A nanobody against LSm3, one swap at a time

We begin with a nanobody of 125 residues, modelled with its binding loops laid across a helix and the neighbouring strands of its target, the U6 snRNA-associated Sm-like protein LSm3. Nothing here was measured: every structure and every effect on binding was computed.

Here is the target: MVDNVDPQQTTNTIEEPLDLFRLSLDEQIYVKMRNDRELRGRLHAYDQHLNIILGNVEETIYKSTKRNIPMLFVQGDGVVLVALH

And here is the starting nanobody: QVQLQESGGGLVQAGGSLRLSCAASGRSISNYIMGWFRKAPGKEREFVAAIGPSGRRTYYADSVKGRFAFSRDNAKNTVYLQMNSLKPEDTAVYYCVAIRNLYLNGFSESDVDYWGQGTQVTVSS

In silico complex, binder last:
């Protein structure tokens, strides 16, 4: 019988690395996107490809245009930087 | 900038306890992950413990789990490491750290934004 502890693998386990995102669940974070979008919101979920679900998001575009988004899915390939806010 | 100052280190017999403190100045640590690393002579610096910004989530190295307890008091801009059931192998310089940028590829020394100056803990047998 094979235990699955990592969705990327179907065989034996690998070591659990410390994960800074797990420590930040439900915290306010900042996300900088490639296209000059900045996002501030609460971290609801993430995956190993840096796909992120943010809640209560404030989006700023080109440091001028702002809008509020109750829930946003952020695709990981567009993320430049994630920081605590 | 954040400046971190550890205190509370010293000499203690095996089985004893110490409480380390790390006081931050310059900025509030309320939006930082805080952590502890330690360095023993002849060994590489190793991760000890981490605590999330609100204090709700903690993570411990296997070698200290169940013996060490990490807590934070954001109002005092200070974090604490309660170290119980100390063993000679816990002897090291203990460093307080602060982290703001988040990465998926585990946790490494290169992710640390601010380091304290360290406090010596010596556990005698």
């Amino acid at each position: 019988m094979v235990d699955n502890v990592d969705p990327q693998q179907t065989t034996n386990t690998i070591e659990e690395p410390l994960d800074l995102f797990r420590l930040s669940l439900d915290e306010q974070i900042y996300v900088k996107m490639r296209n000059d979008r900045e996002l501030r919101g609460r971290l609801h979920a993430y995956d190993q490809h840096l796909n992120i679900i943010l809640g209560n998001v404030e989006e700023t575009i080109y440091k001028s245009t702002k809008r509020n988004i109750p829930m946003l899915f952020v695709q990981g390939d567009g993320v430049v930087l994630v920081a605590l806010h | 900038q954040v400046q971190l100052q550890e205190s509370g280190g010293g000499l203690v017999q095996a089985g004893g306890s110490l409480r380390l403190s790390c006081a931050a100045s310059g900025r509030s640590i309320s939006n930082y992950i805080m952590g502890w690393f330690r360095k023993a002579p002849g060994k590489e610096r190793e991760f000890v413990a981490a605590i999330g910004p609100s204090g709700r989530r903690t993570y411990y190295a296997d070698s200290v789990k169940g013996r060490f307890a990490f807590s934070r008091d954001n109002a005092k801009n200070t974090v604490y490491l309660q170290m119980n059931s100390l063993k000679p192998e816990d002897t090291a310089v203990y460093y307080c750290v602060a982290i703001r940028n988040l990465y998926l590829n585990g946790f490494s020394e290169s992710d640390v934004d601010y380091w304290g100056q360290g406090t010596q803990v010596t556990v005698s047998s």

Residues are numbered straight along each chain, with no antibody numbering scheme. The nanobody's CDR1 set I33 against target L20, L23 and L84. From CDR2, R56 and R57 made salt bridges with the acidic target pair D26 and E27. CDR3 ran beside a target strand, R100 and L102 forming backbone hydrogen bonds with target L84 and V82.

The first mutant was R57F, in CDR2, and in silico it lowered affinity sharply. The arginine had lain along target L23 and L25 and made a salt bridge with D26. Phenylalanine could suit the leucines but offers an aspartate no charge. That may have been the trouble, although the mutant yielded no reliable pose to inspect.

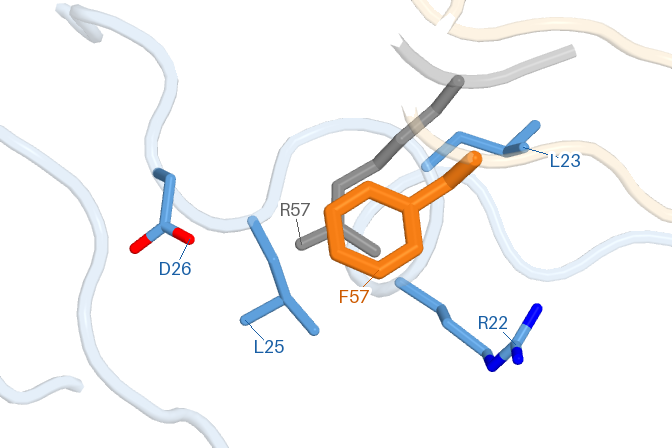
The R57F swap near target R22, L23, L25 and D26, with the old side chain gray, the new one orange and the target's residues blue. Each close-up shows one of several predicted models, with close polar atoms joined by dashes; the text counts only contacts that most of the models share.

Once L102I was introduced into CDR3, the predicted interaction weakened. Leucine had nestled among target L20, F21, V82 and L84. Isoleucine kept all of these, held the backbone bond to V82 and even reached A83. The contacts therefore don't explain the loss, though branching closer to the backbone may fit this site less comfortably.

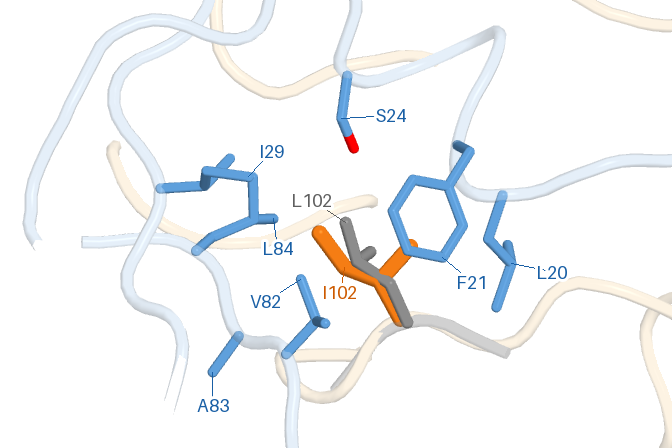
The L102I swap among target L20, F21, V82, A83 and L84.

For L102F, the computed result was a large loss relative to the starting design. The ring still met target L20, F21 and V82, and the backbone bond survived, but contact with L84 went. Taken with isoleucine, this suggested that the site cares about shape as well as hydrophobicity.

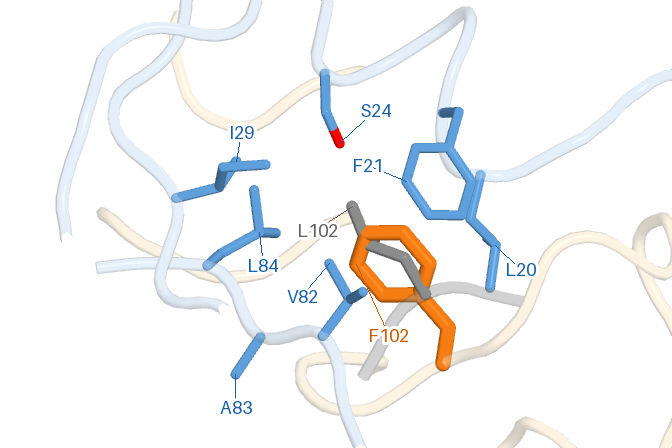
The L102F swap among target L20, F21, V82 and L84.

In silico, P53R in CDR2 cut affinity steeply. Proline had rested against target E27 and L84. Arginine stayed against L84 and added a salt bridge to E27 and hydrogen bonds to the backbone of Q28 and L84. But its neighbours paid: the nanobody's S54 lost its backbone bond to target E27, R56 lost its bond to the backbone of D26, and I99 left L20. Perhaps the compact, rigid proline had been holding the loop in place.

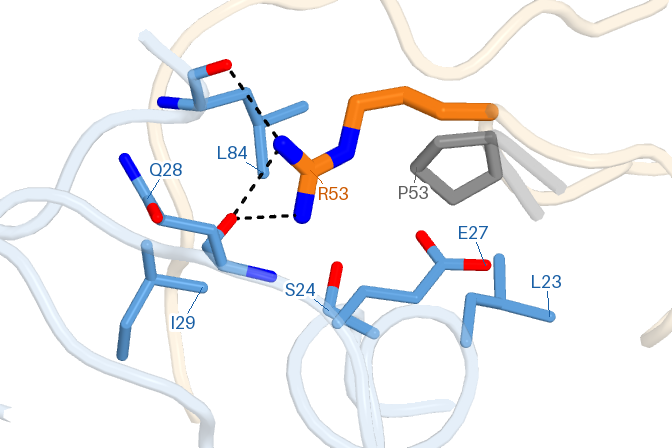
The P53R swap beside target E27, Q28 and L84.

With R100Y in CDR3, the modelled interaction grew weaker. Arginine had leaned on target L84 and bonded to its backbone twice, through both main chain and side chain. Tyrosine kept only the main-chain bond and lay against H85 instead, while the nanobody's L102 slipped off target L20. The side-chain bond was a plausible thing to miss.

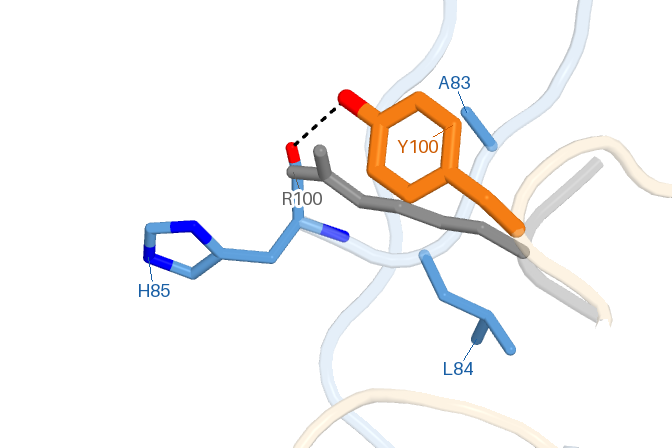
The R100Y swap next to target A83, L84 and H85.

Predicted binding for Y103L, also in CDR3, fell short of the starting design. The tyrosine had only grazed target D19, L20 and F21, whereas leucine settled against F21, L50, L81 and V82. However, the whole pose moved. The nanobody's F47 and Y59 left target L18 for I14 and N12, and L104 lost F21. The local gain apparently did not pay for the rearrangement.

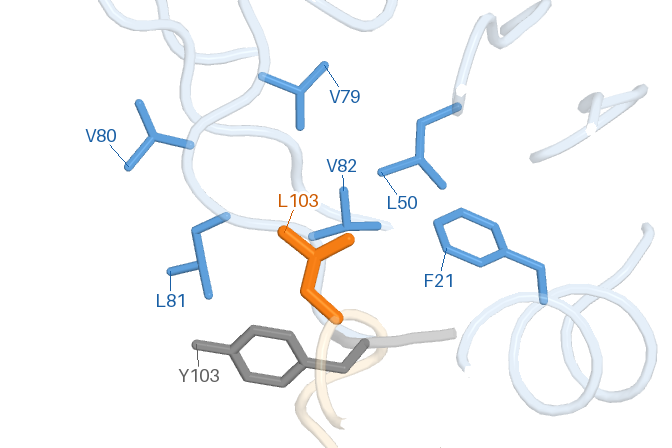
The Y103L swap by target F21, L50, L81 and V82.

In silico, Y59E in CDR2 raised affinity. Tyrosine had touched target L18 and hydrogen-bonded to the backbone of E16. Glutamate gave those up, made a salt bridge with R22 and lay against L23, both on the target helix. Giving that arginine an oppositely charged partner probably accounted for the gain. This mutant became the best design so far, and the next swap was made on it.

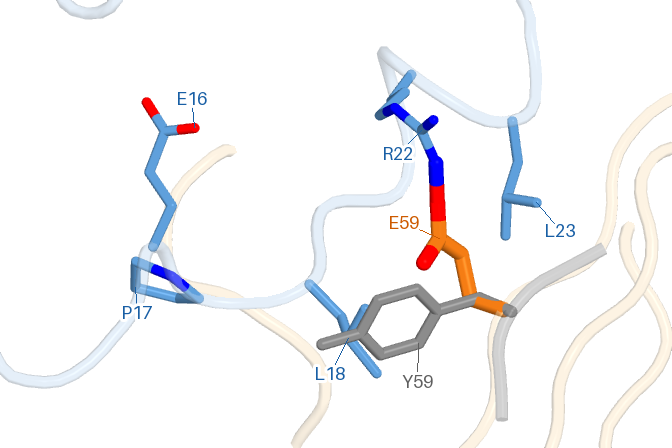
The Y59E swap with target E16, L18, R22 and L23.

Once N105E was added in CDR3, the predicted interaction strengthened. Asparagine had made no lasting contact. Glutamate formed a salt bridge with target R34, rested against V80 and bonded to it backbone to backbone, extending the pairing along the strand.

The surroundings changed too. The nanobody's L104 let go of target F21, Y46 and Q48, while Y103 moved onto F21, A50 met L18 and the backbone of T58 bonded to R22. The benefit may have come from both the new charge pair and this resettling. Y59E+N105E was now the best design so far.

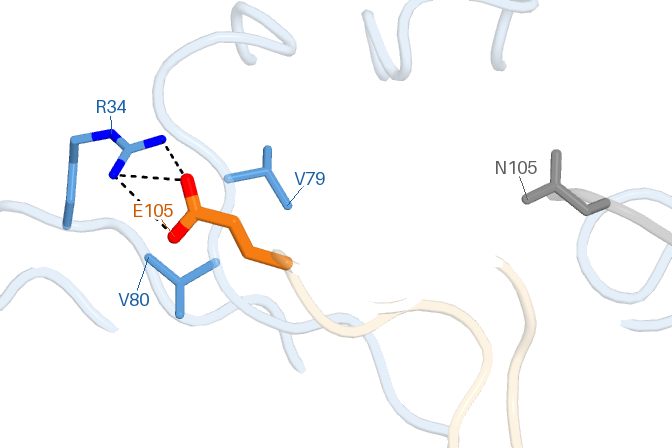
The N105E swap near target R34, V79 and V80, with the old binder laid onto the new pose.

For I33R in CDR1, the computed outcome was a heavy loss against that double mutant. Isoleucine had sat among three target leucines, L20, L23 and L84. No trustworthy pose emerged with arginine, so we can only infer that a long, charged side chain was a poor match for so oily a patch.

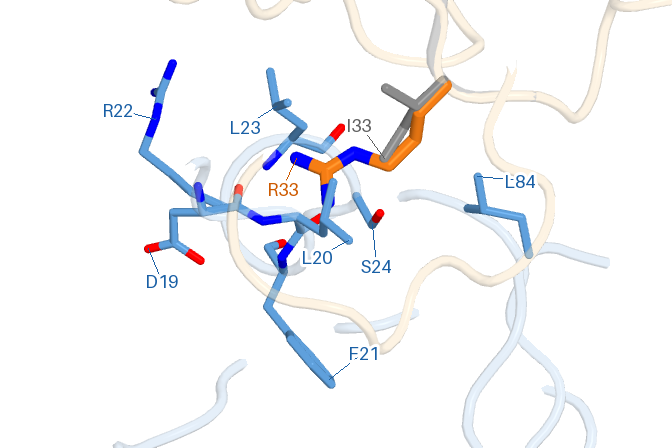
The I33R swap near target L20, L23 and L84, with the mutant laid onto the earlier design's pose.

In silico, Y103H reduced affinity. By now the tyrosine was well engaged, touching target F21, L50, V79, V80 and V82 and making a backbone bond to V82. The smaller, more polar histidine merely brushed L20 and F21, and the nanobody's E105 lost its salt bridge to target R34. The tyrosine seemed to help seat this whole stretch of the loop.

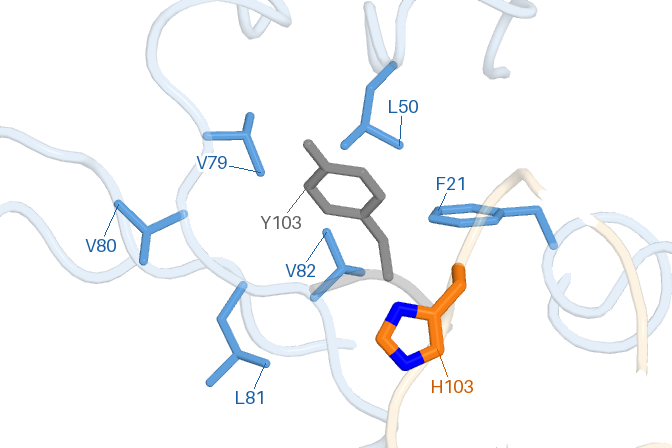
The Y103H swap by target F21, L50, V79, V80 and V82.

When R100N went in, the modelled interaction weakened. Asparagine preserved the main-chain bond to target L84 but lost arginine's side-chain bond and its packing there, presumably for lack of reach. Further along, the nanobody's Y103 came away from target F21, L50 and V79, as L104 moved onto F21, Q48 and H49.

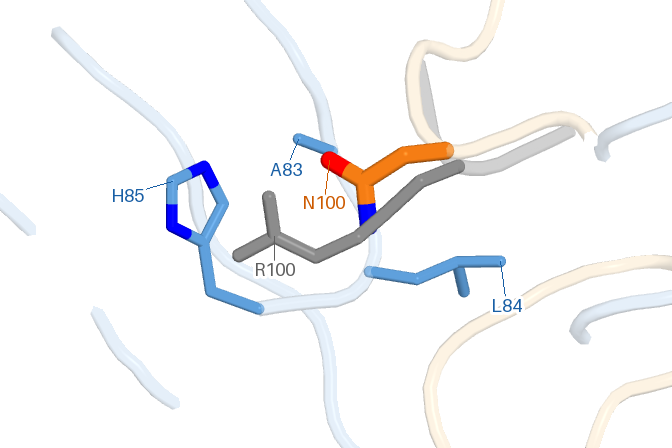
The R100N swap next to target A83, L84 and H85.

Predicted binding for L102E was far below that of the best design so far, and no dependable pose was found. The leucine had been surrounded by target L20, F21, V82 and L84. A carboxylate there would have to shed water with no positive partner in return, a likely reason for the drop.

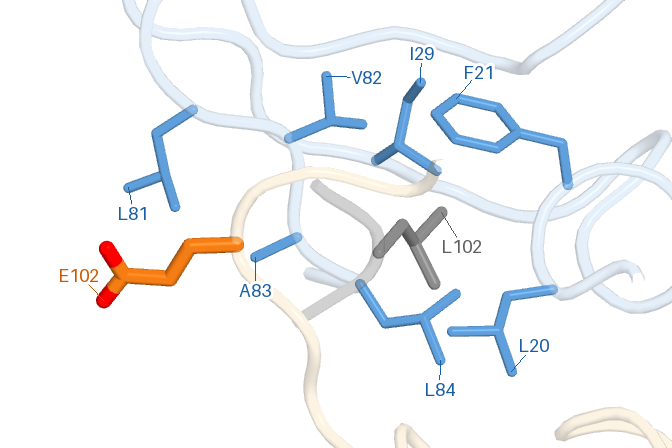
The L102E swap among target L20, F21, V82 and L84, with the mutant laid onto the earlier design's pose.

R100Y was then tried on Y59E+N105E, and in silico it lowered affinity here too. This time tyrosine lay against target A83 and L84 and kept the main-chain bond, while the nanobody's L102 gained target A83 and A50 lost L18. Every replacement at position 100 had given up the side-chain hydrogen bond to the L84 backbone, which pointed to that bond as arginine's real contribution.

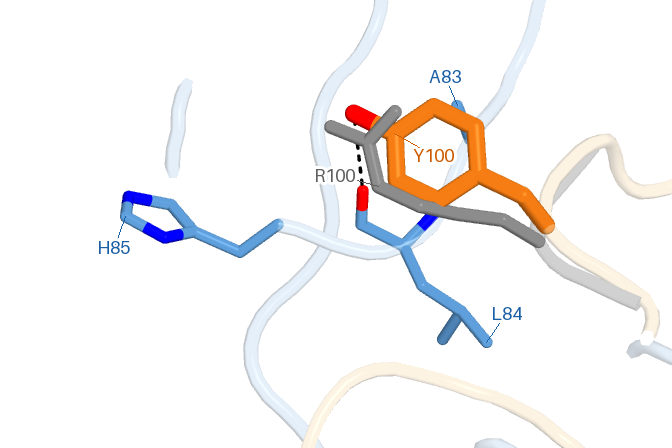
The R100Y swap in the Y59E+N105E design, next to target A83, L84 and H85.

Once N101I was introduced into CDR3, the predicted interaction became stronger. In the double mutant, asparagine had only skimmed target L20, L81, V82 and A83. Isoleucine made firm contact with L81. A nonpolar side chain suits a leucine neighbour, and isoleucine's liking for extended backbone may also have helped. Y59E+N101I+N105E became the best design so far.

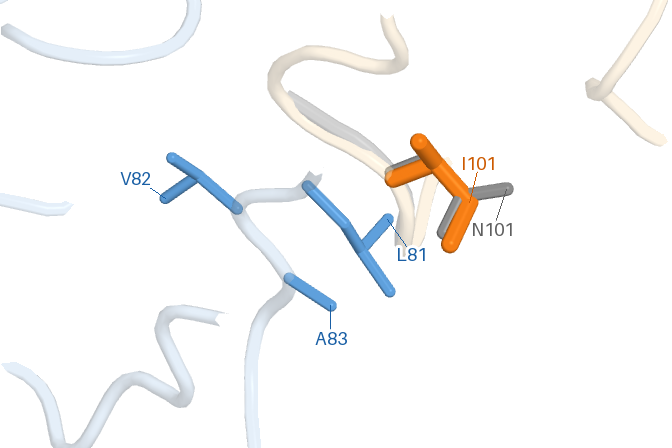
The N101I swap beside target L81, V82 and A83.

For Y103R, the computed result was a loss relative to that triple mutant. Arginine abandoned the tyrosine's hydrophobic cluster and its backbone bond to target V82, making only glancing contact with L20 and F21. The pose shifted, the nanobody's L104 moved onto target F21, Q48 and L50, and E105 lost both its salt bridge to R34 and its backbone bond to V80. As with histidine, dislodging position 103 appeared to cost the contacts nearby.

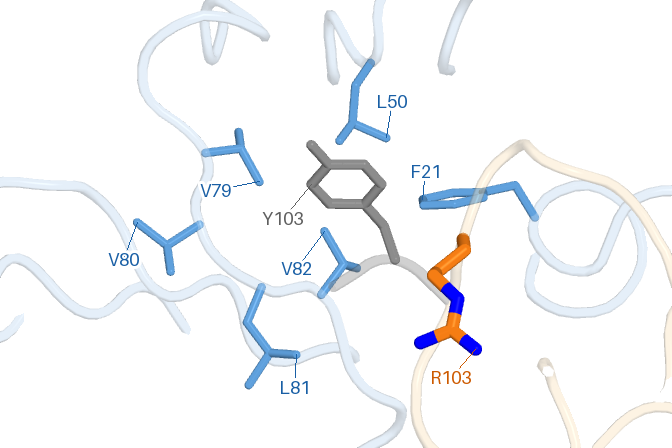
The Y103R swap by target F21, L50, V79, V80 and V82.

In silico, L102F on the triple mutant lowered affinity severely. As before, phenylalanine kept target L20, F21 and V82 and the backbone bond, but missed L84. The nanobody's Y103 also traded target F21, L50 and V79 for L81, with L104 taking over L50 and V79. The bulkier ring probably could not sit where leucine had.

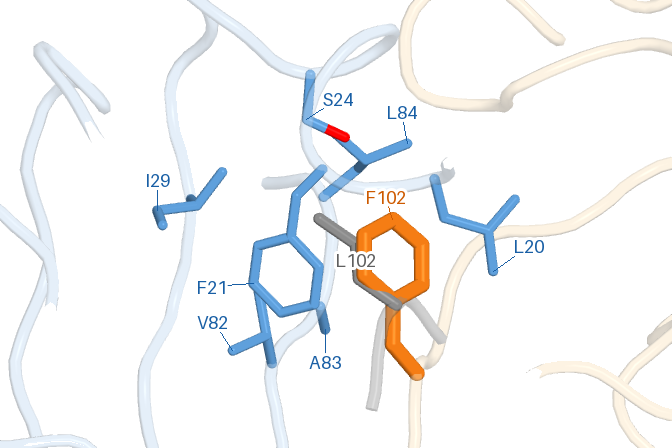
The L102F swap in the Y59E+N101I+N105E design, among target L20, F21, V82 and L84.

That left Y59E+N101I+N105E as the best design overall, predicted to bind far better than the start, with a confidently modelled interface.

Here is its sequence: QVQLQESGGGLVQAGGSLRLSCAASGRSISNYIMGWFRKAPGKEREFVAAIGPSGRRTEYADSVKGRFAFSRDNAKNTVYLQMNSLKPEDTAVYYCVAIRILYLEGFSESDVDYWGQGTQVTVSS

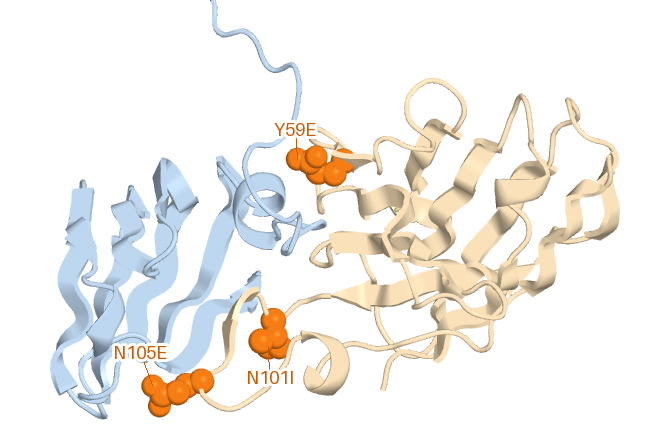
The whole final complex, with the target pale blue, the binder pale orange and the side chains changed by Y59E+N101I+N105E as orange spheres.

So what does this target want? The predictions favored a hydrophobic centre, with the nanobody's I33 against target L20, L23 and L84, and L102 among L20, F21, V82 and L84. Leucine beat every alternative tried at 102, even its isomer. Beside it, they favored isoleucine at 101 to cover target L81, and tyrosine at 103 to spread over F21, L50 and the strand's valines. CDR3 did best paired with the target backbone at V80, V82 and L84, with arginine at 100 adding a side-chain bond.

Around that centre, the predictions favored matched charges: glutamates at binder positions 59 and 105 for target R22 and R34, and arginine kept at 57 for D26, with R56 facing E27 and proline retained at 53. They argued against charge at 33, 102 or 103, an aromatic ring at 57, 100 or 102, and swaps that collect new contacts while unseating their neighbours.